The starting design was an antibody Fv modelled against the transcription regulator PadR N-terminal domain-containing protein. It lay across a helical surface of the target, with its heavy chain reaching over to a neighbouring loop and strand.

Target sequence: MYDKSQMMRGTLEGCILKIISVETTYGYEIVMKLQDFGFEDMKEGTIYPLLVRLEKKKMISSEFRPSPLGPSRKYYSLTEAGGEQLREFESCWRSVSDTVESILMM

Starting design: VH: QVQLQESGPGLVKPSETLSLTCTVSGFSVSESFWHWVRQAPGKGLEWLGVIDRDGVTNYNTPFTSRLTISVDTSKNQFSLKLSSVTAADTAVYYCARRYGITILHWGQGTLVTVSS VL: EIVLTQSPDFQSVTPKEKVTITCRASQSVAAYLHWYQQKPDQSPKLLIKHVFRLLSGIPSRFSGSGSGTDFTLTINSLEAEDAATYYCQQNSFFPITFGQGTKLEIK

The two are predicted to dock like this:
Amino acid sequence: MYDKSQMMRGTLEGCILKIISVETTYGYEIVMKLQDFGFEDMKEGTIYPLLVRLEKKKMISSEFRPSPLGPSRKYYSLTEAGGEQLREFESCWRSVSDTVESILMM
Amino acid sequence: QVQLQESGPGLVKPSETLSLTCTVSGFSVSESFWHWVRQAPGKGLEWLGVIDRDGVTNYNTPFTSRLTISVDTSKNQFSLKLSSVTAADTAVYYCARRYGITILHWGQGTLVTVSS
Amino acid sequence: EIVLTQSPDFQSVTPKEKVTITCRASQSVAAYLHWYQQKPDQSPKLLIKHVFRLLSGIPSRFSGSGSGTDFTLTINSLEAEDAATYYCQQNSFFPITFGQGTKLEIK
């Protein structure tokens, strides 16, 4: 039996970069967006280590933003390097998708 | 099943505060994002605001000085207060729950009329 | 603030026909565009999230398409129970905004 989650795992960081590229956002929102788009089994504990890694690689940057009614939150933005990585991911995904579809059409 | 029920006075006098409560069943009020949306008679839907799991709010621009959304975890409720109301605030008010990032579960709505 | 403009405002439609409702955003909302159905005296009901993802229990005659600023809700072979007001809604940017609505009636 093929595991859909395992197949999608290789795309996870690229999808995270895309989500952040659309709007500066924070970890819980990234998790909820991933789940809503189809990463149904994603948890905060799975995603937060990836965000730490992407920040260490300087693909994203963060800042704490205060809130008048709640706690400060760590908001993520895409860096220039992160934008380049996202564009590379998009190109790579198109190539992979075309390859797989060509084989499945045999 | 998540269920939402609005409650509060159906009639409010101008300049007073409109106060509504949404009672949540089938889910913990502390574990989701909660929205208020209203609809003036014969008009479209207007988003008022949201409160998240940590109590952080975001209000629609015209309401930032008049609107308060809060949560009462002991009663499993969240609430809306809209101060200094006028006839323009007459509407059906809906409470709603976010699922994922979309608004999925809606209360049945309650009409609030602002009139002297 | 992002303005969503629906077209048409109102449409009278014969059963079994195809219906198309459009929604145009004043700036890109990416894929954060959703469709709601509201029948008279009822709460809104989410039909489609993220442009094209149909909610469980929604008939397959409903579909969505588009990206960025231009979006379409399609009802293939209209049924009598589809008479309702339809709203597009975006949550790419706060404040969350709805289109003005499209009312469908049966001829």
């Amino acid at each position: 039996m093929y595991d859909k989650s395992q197949m999608m795992r290789g795309t996870l960081e690229g999808c995270i970069l895309k989500i952040i590229s659309v709007e500066t956002t924070y970890g819980y929102e990234i998790v909820m967006k991933l789940q809503d788009f189809g990463f149904e089994d994603m948890k905060e504990g799975t995603i937060y280590p990836l965000l730490v890694r992407l920040e260490k690689k300087k693909m994203i940057s963060s800042e704490f933003r205060p809130s008048p009614l709640g706690p400060s939150r760590k908001y993520y933005s895409l860096t220039e390097a992160g934008g380049e990585q996202l564009r590379e991911f998009e190109s790579c995904w198109r190539s992979v998708s075309d390859t797989v579809e060509s084989i499945l059409m045999m | 099943q998540v269920q939402l029920q609005e409650s509060g006075p159906g009639l409010v006098k101008p300049s007073e505060t409109l106060s509504l409560t949404c009672t949540v069943s089938g889910f913990s009020v502390s574990e989701s994002f909660w929205h208020w949306v209203r609809q003036a008679p014969g008009k479209g839907l207007e988003w008022l605001g949201v409160i998240d799991r940590d109590g952080v709010t975001n209000y629609n621009t015209p309401f930032t000085s008049r609107l308060t959304i809060s949560v009462d975890t002991s009663k499993n409720q969240f609430s809306l207060k809209l101060s200094s109301v006028t006839a323009a605030d007459t509407a059906v008010y809906y409470c709603a729950r976010r699922y994922g990032i979309t608004i999925l579960h809606w209360g049945q709505g309650t009409l609030v009329t602002v009139s002297s | 603030e992002i303005v969503l403009t629906q077209s048409p405002d109102f449409q009278s439609v014969t059963p079994k026909e195809k219906v198309t409702i459009t929604c145009r955003a004043s700036q890109s909302v990416a894929a954060y565009l959703h469709w709601y159905q509201q029948k008279p005296d009822q709460s809104p009901k989410l039909l489609i999230k993220h442009v094209f993802r149909l909610l469980s229990g929604i008939p397959s005659r409903f579909s969505g398409s588009g990206s960025g600023t231009d979006f379409t809700l399609t009802i293939n072979s209209l049924e009598a129970e589809d008479a309702a007001t339809y709203y597009c809604q975006q949550n790419s940017f706060f404040p969350i905004t709805f289109g003005q609505g499209t009312k469908l009636e049966i001829k």

Residues are numbered sequentially along each chain, not by an antibody convention. The structures were computed rather than measured, so every effect on binding should be read as a prediction.

At the centre, heavy-chain I101 rested against target M32, K33 and D36, while heavy-chain F33 covered target Y28 and E29 and heavy-chain R98 formed a salt bridge with that glutamate. To one side, heavy-chain D52 and D54 paired with target R73. To the other, light-chain A30, A31 and Y32 spread over the patch around target V22 and F37, and light-chain K49 and H50 held target D36.

As a result of the first step, light-chain K49R/R53Y, predicted affinity fell sharply. Framework residue K49 had formed a salt bridge with target D36, and R53 in CDR-L2 had hydrogen-bonded to the backbone of target F37. The variant could not be placed reliably on the target. Arginine keeps lysine's charge in a different shape, and tyrosine substitutes a rigid ring for a flexible cation, so either replacement could have been responsible.

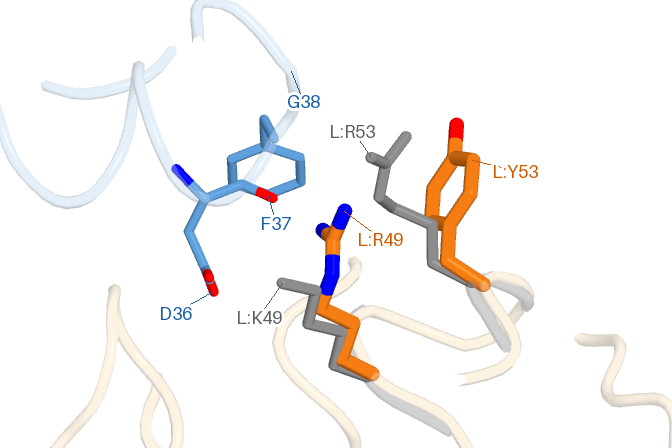
Light-chain K49R/R53Y is laid onto the earlier pose near target D36 and F37, with old side chains gray, new ones orange and target residues blue. Each close-up shows one of several predicted models, with close polar atoms joined by dashes; the discussion ignores those that don't recur across predictions.

Following heavy-chain F33D, modelled binding was greatly reduced. The CDR-H1 ring had lain against target Y28 and E29, and with aspartate there no convincing binding mode emerged. A negative charge so close to E29 was probably repelled.

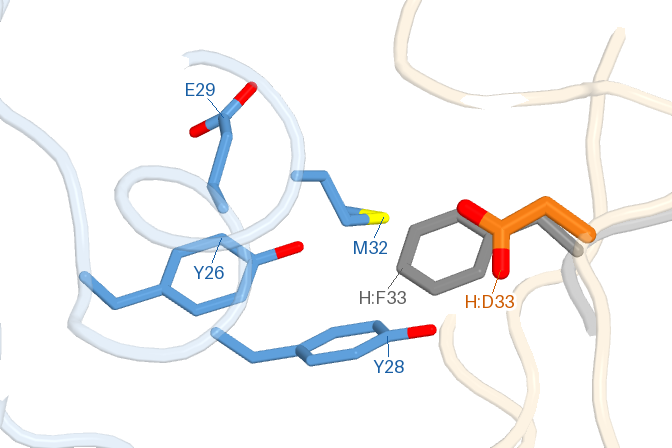
Heavy-chain F33D is shown with target Y26, Y28, E29 and M32.

Introducing heavy-chain G100Y lowered expected affinity severely. This CDR-H3 glycine had only grazed target M32 and D36, and the tyrosine variant found no dependable orientation. Its broad, stiff ring may not have fitted against the helix. The starting design remained the best so far.

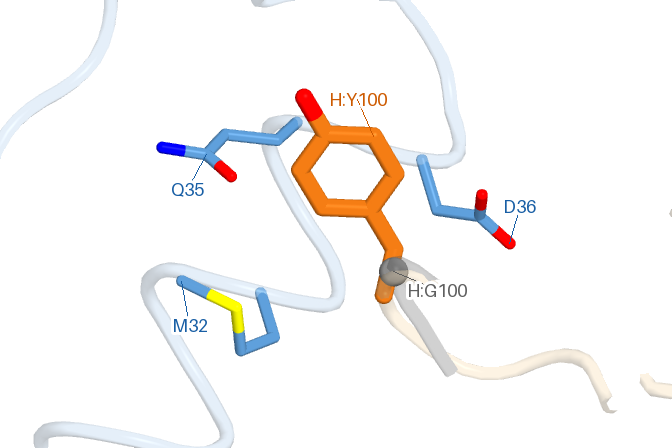
Heavy-chain G100Y is superimposed on the earlier pose beside target M32, Q35 and D36.

As a result of heavy-chain G100R, predicted affinity rose sharply. Where glycine had offered almost no contact, arginine lay along target Q35 and D36 and hydrogen-bonded to the backbone of target Q35 and E40, although heavy-chain R53 lost a salt bridge with target E44. Unlike tyrosine, a long, flexible cation could apparently follow the surface and reach the carbonyl groups near the end of the helix. This became the best design so far.

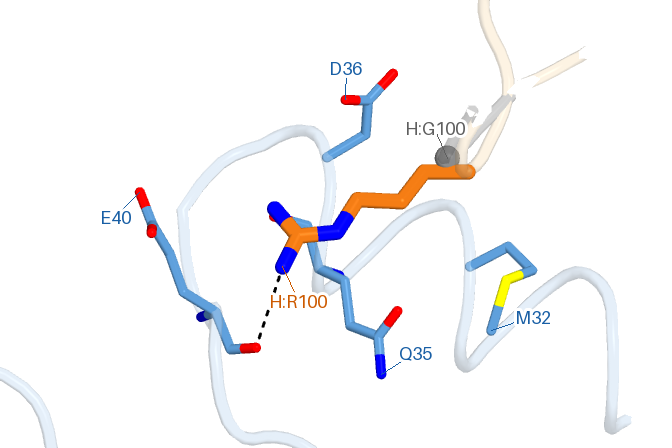
Heavy-chain G100R appears among target M32, Q35, D36 and E40.

Following heavy-chain R98Y, made on that new background, computed binding was much weaker. The replacement removed the CDR-H3 charge that had paired with target E29, and the position of the Fv became uncertain. Loss of the salt bridge was a likely cause, though the ring's bulk may have contributed. R98 was kept.

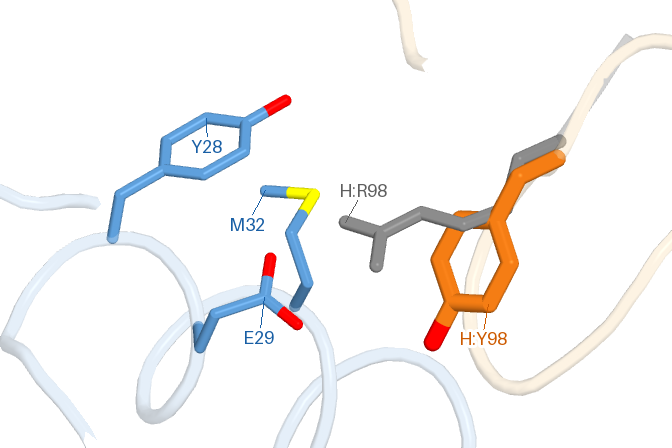
Heavy-chain R98Y is overlaid on the earlier pose near target Y28, E29 and M32.

Introducing heavy-chain R53S/I101F lowered predicted affinity steeply. R53 in CDR-H2 had leaned on target Y28, and I101 in CDR-H3 had nestled among target M32, K33 and D36. No trustworthy complex was obtained, and both replacements were dropped. Serine may have been too short or phenylalanine too large, but this step could not separate the two.

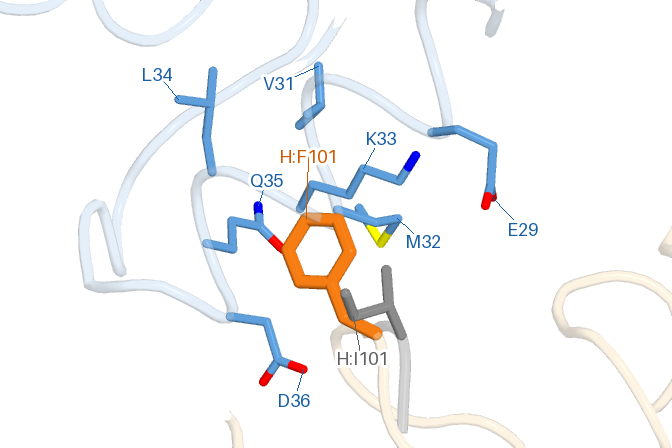
Heavy-chain I101F is laid onto the earlier pose by target M32, K33 and D36.

As a result of light-chain R53M/F93R, expected affinity increased. In CDR-L2, methionine exchanged a hydrogen bond to the backbone of target F37 for packing against that residue, a natural role for a nonpolar side chain. In CDR-L3, arginine hydrogen-bonded to the backbone of target V22, which phenylalanine had merely brushed. Neither could be credited alone, and both were carried forward.

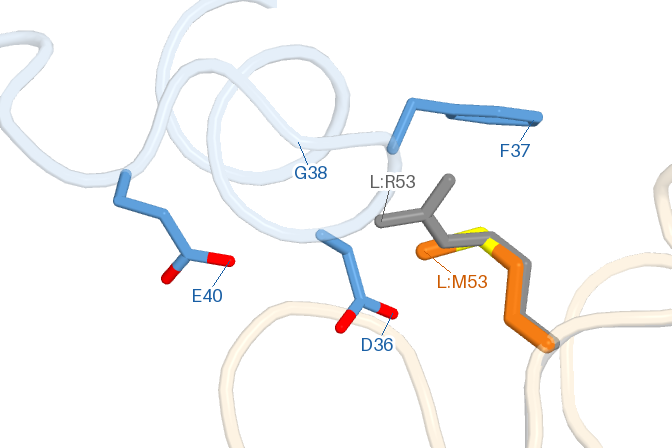
Light-chain R53M is shown with target D36, F37, G38 and E40.

Following heavy-chain F33N/D54N, modelled binding was greatly reduced. N33 made no lasting contact where the ring had met target Y28 and E29. In CDR-H2, neutral N54 still touched target R73 but lost the salt bridge, and its backbone hydrogen bond moved from target L69 to G70. Heavy-chain R53 gained a hydrogen bond to target Y28, but heavy-chain V56 parted from target R73 and heavy-chain R100 from the backbone of target E40. The missing charge was a plausible cause, though it was not tested alone. The pair was discarded.

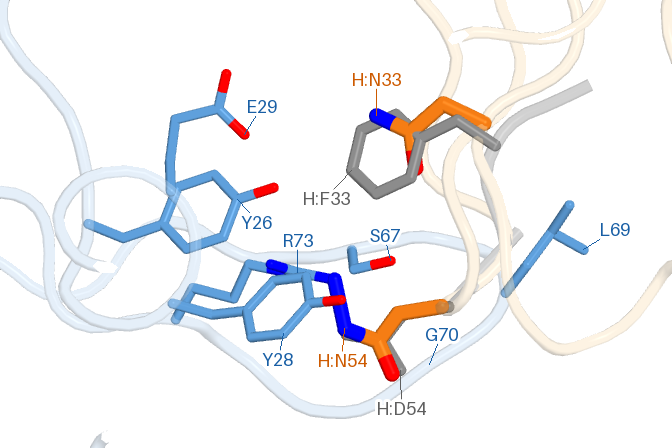
Heavy-chain F33N/D54N appears with target Y28, E29, L69, G70 and R73.

Introducing light-chain S92V raised predicted affinity. Serine and valine alike only skimmed target V22 and E23 from CDR-L3, so the contacts did not explain the gain. V92 joined the best design so far.

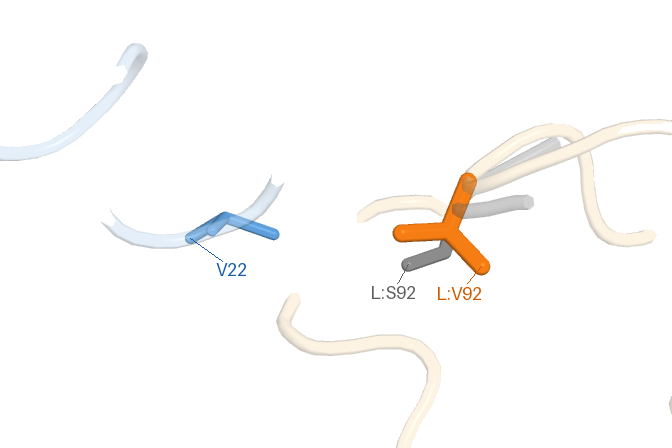
Light-chain S92V is shown beside target V22.

As a result of light-chain Y32Q, computed affinity decreased. The CDR-L1 tyrosine had pressed against target V22, K33 and F37, whereas glutamine scarcely reached V22 and K33. Packing was also lost between heavy-chain V56 and target R73, and between light-chain R93 and target E23, which it had come to touch. The largely nonpolar patch seemed to prefer a broad ring to a slender amide, and Y32 stayed.

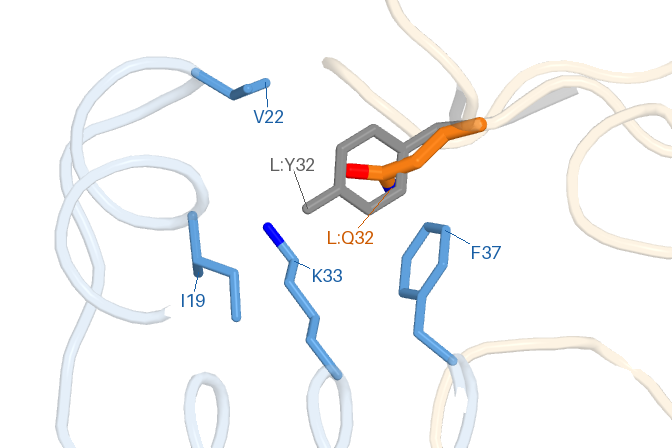
Light-chain Y32Q appears among target I19, V22, K33 and F37.

Following light-chain R93K, predicted binding was essentially unaltered. Arginine had both rested against target E23 and formed a salt bridge with it, while lysine kept only the packing. That particular bridge therefore appeared dispensable, at least with a positive charge still nearby. R93 was retained.

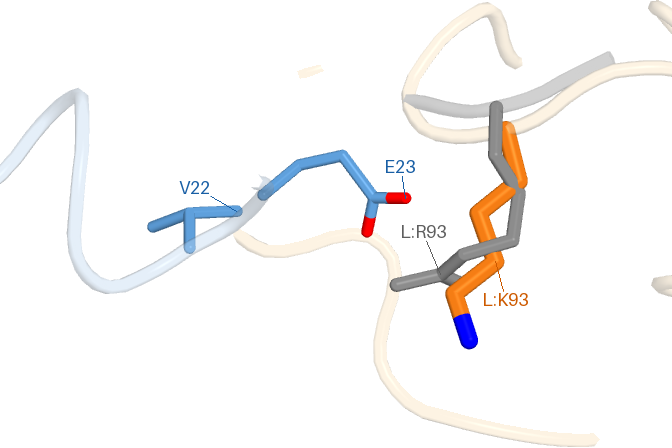
Light-chain R93K is shown with target V22 and E23.

Introducing heavy-chain I101R lowered expected affinity drastically. Isoleucine had fitted against target M32, K33 and D36, but arginine left the Fv without a credible placement. Despite the nearby aspartate, this site probably needed compact nonpolar packing, and target K33 may have repelled the added charge. The replacement was rejected.

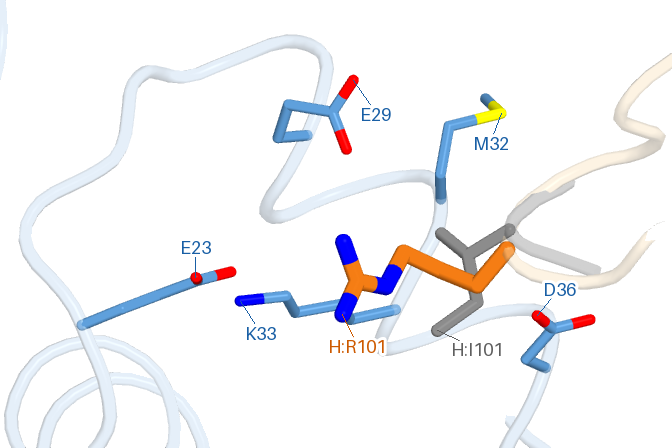
Heavy-chain I101R appears with target E29, M32, K33 and D36.

With heavy-chain R100K, predicted affinity held about level. Lysine preserved the packing along target Q35 and D36 and a hydrogen bond to Q35. It lacked arginine's bond to the Q35 backbone and the salt bridge that arginine by then made with target E40, while the backbone of heavy-chain I101 gained a hydrogen bond to target D36. A long, flexible cation of either kind seemed sufficient, and R100 stayed.

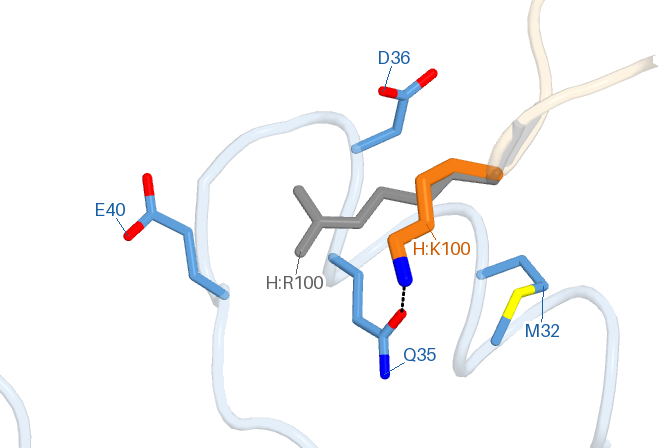
Heavy-chain R100K is shown among target M32, Q35, D36 and E40.

Following heavy-chain V56I, modelled binding was little changed. Both CDR-H2 side chains lay against target S67, P68 and R73, suggesting that the extra carbon was accommodated without adding anything useful. V56 was kept.

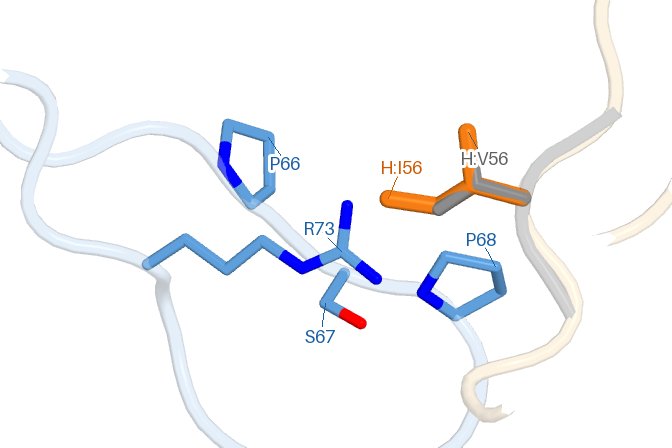
Heavy-chain V56I appears beside target P66, S67, P68 and R73.

Introducing heavy-chain F33V left predicted affinity about the same. Valine made no persistent contact in place of the ring's packing against target Y28 and E29, so that packing appeared inessential. The earlier loss with aspartate thus more likely reflected its charge or polarity than the absence of a ring. F33 remained.

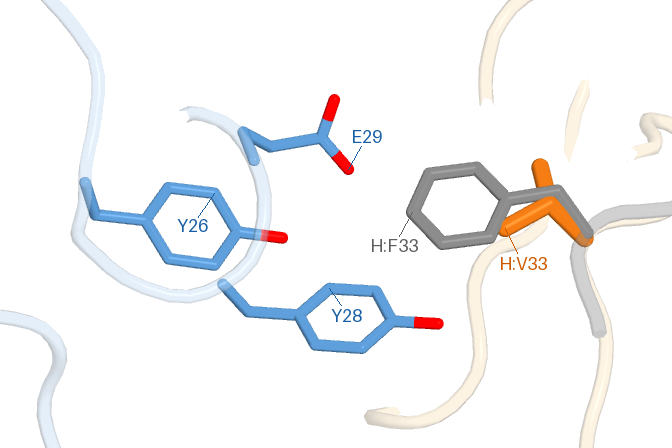
Heavy-chain F33V is shown with target Y26, Y28 and E29.

The best design overall carried heavy-chain G100R and light-chain R53M/S92V/F93R. It ranked far above the start in predicted binding, and its interface was modelled with confidence.

Final design: VH: QVQLQESGPGLVKPSETLSLTCTVSGFSVSESFWHWVRQAPGKGLEWLGVIDRDGVTNYNTPFTSRLTISVDTSKNQFSLKLSSVTAADTAVYYCARRYRITILHWGQGTLVTVSS VL: EIVLTQSPDFQSVTPKEKVTITCRASQSVAAYLHWYQQKPDQSPKLLIKHVFMLLSGIPSRFSGSGSGTDFTLTINSLEAEDAATYYCQQNVRFPITFGQGTKLEIK

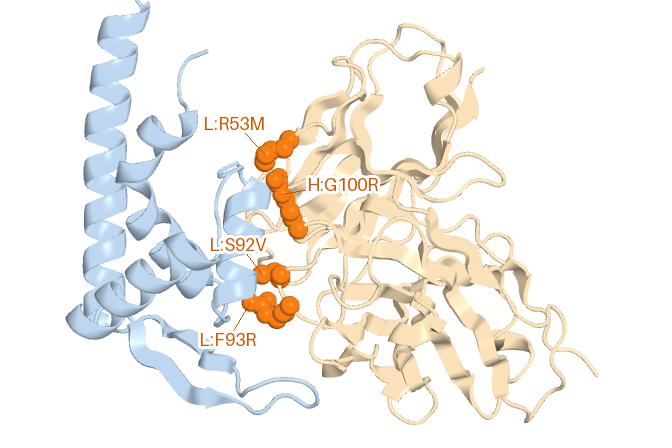
The whole final complex is shown with the target pale blue, the binder pale orange and side chains that differ from the start as orange spheres.

For this target, the predictions favored a compact hydrophobic residue at heavy-chain 101, flanked by positive charges: arginine at heavy-chain 98 facing target E29, and arginine or lysine at heavy-chain 100 alongside target Q35 and D36. They also favored an aromatic ring at light-chain 32 over target V22 and F37, valine at light-chain 92, and light-chain M53 combined with a long cation at light-chain 93. The highest-ranked designs kept heavy-chain D52 and D54 opposite target R73, and light-chain K49 and H50 at target D36, although none of these was tested individually. Heavy-chain 33 accepted phenylalanine or valine, and heavy-chain 56 valine or isoleucine. The predictions argued against an acid beside target E29, tyrosine at heavy-chain 98 or 100, arginine at heavy-chain 101, and glutamine in place of the ring at light-chain 32.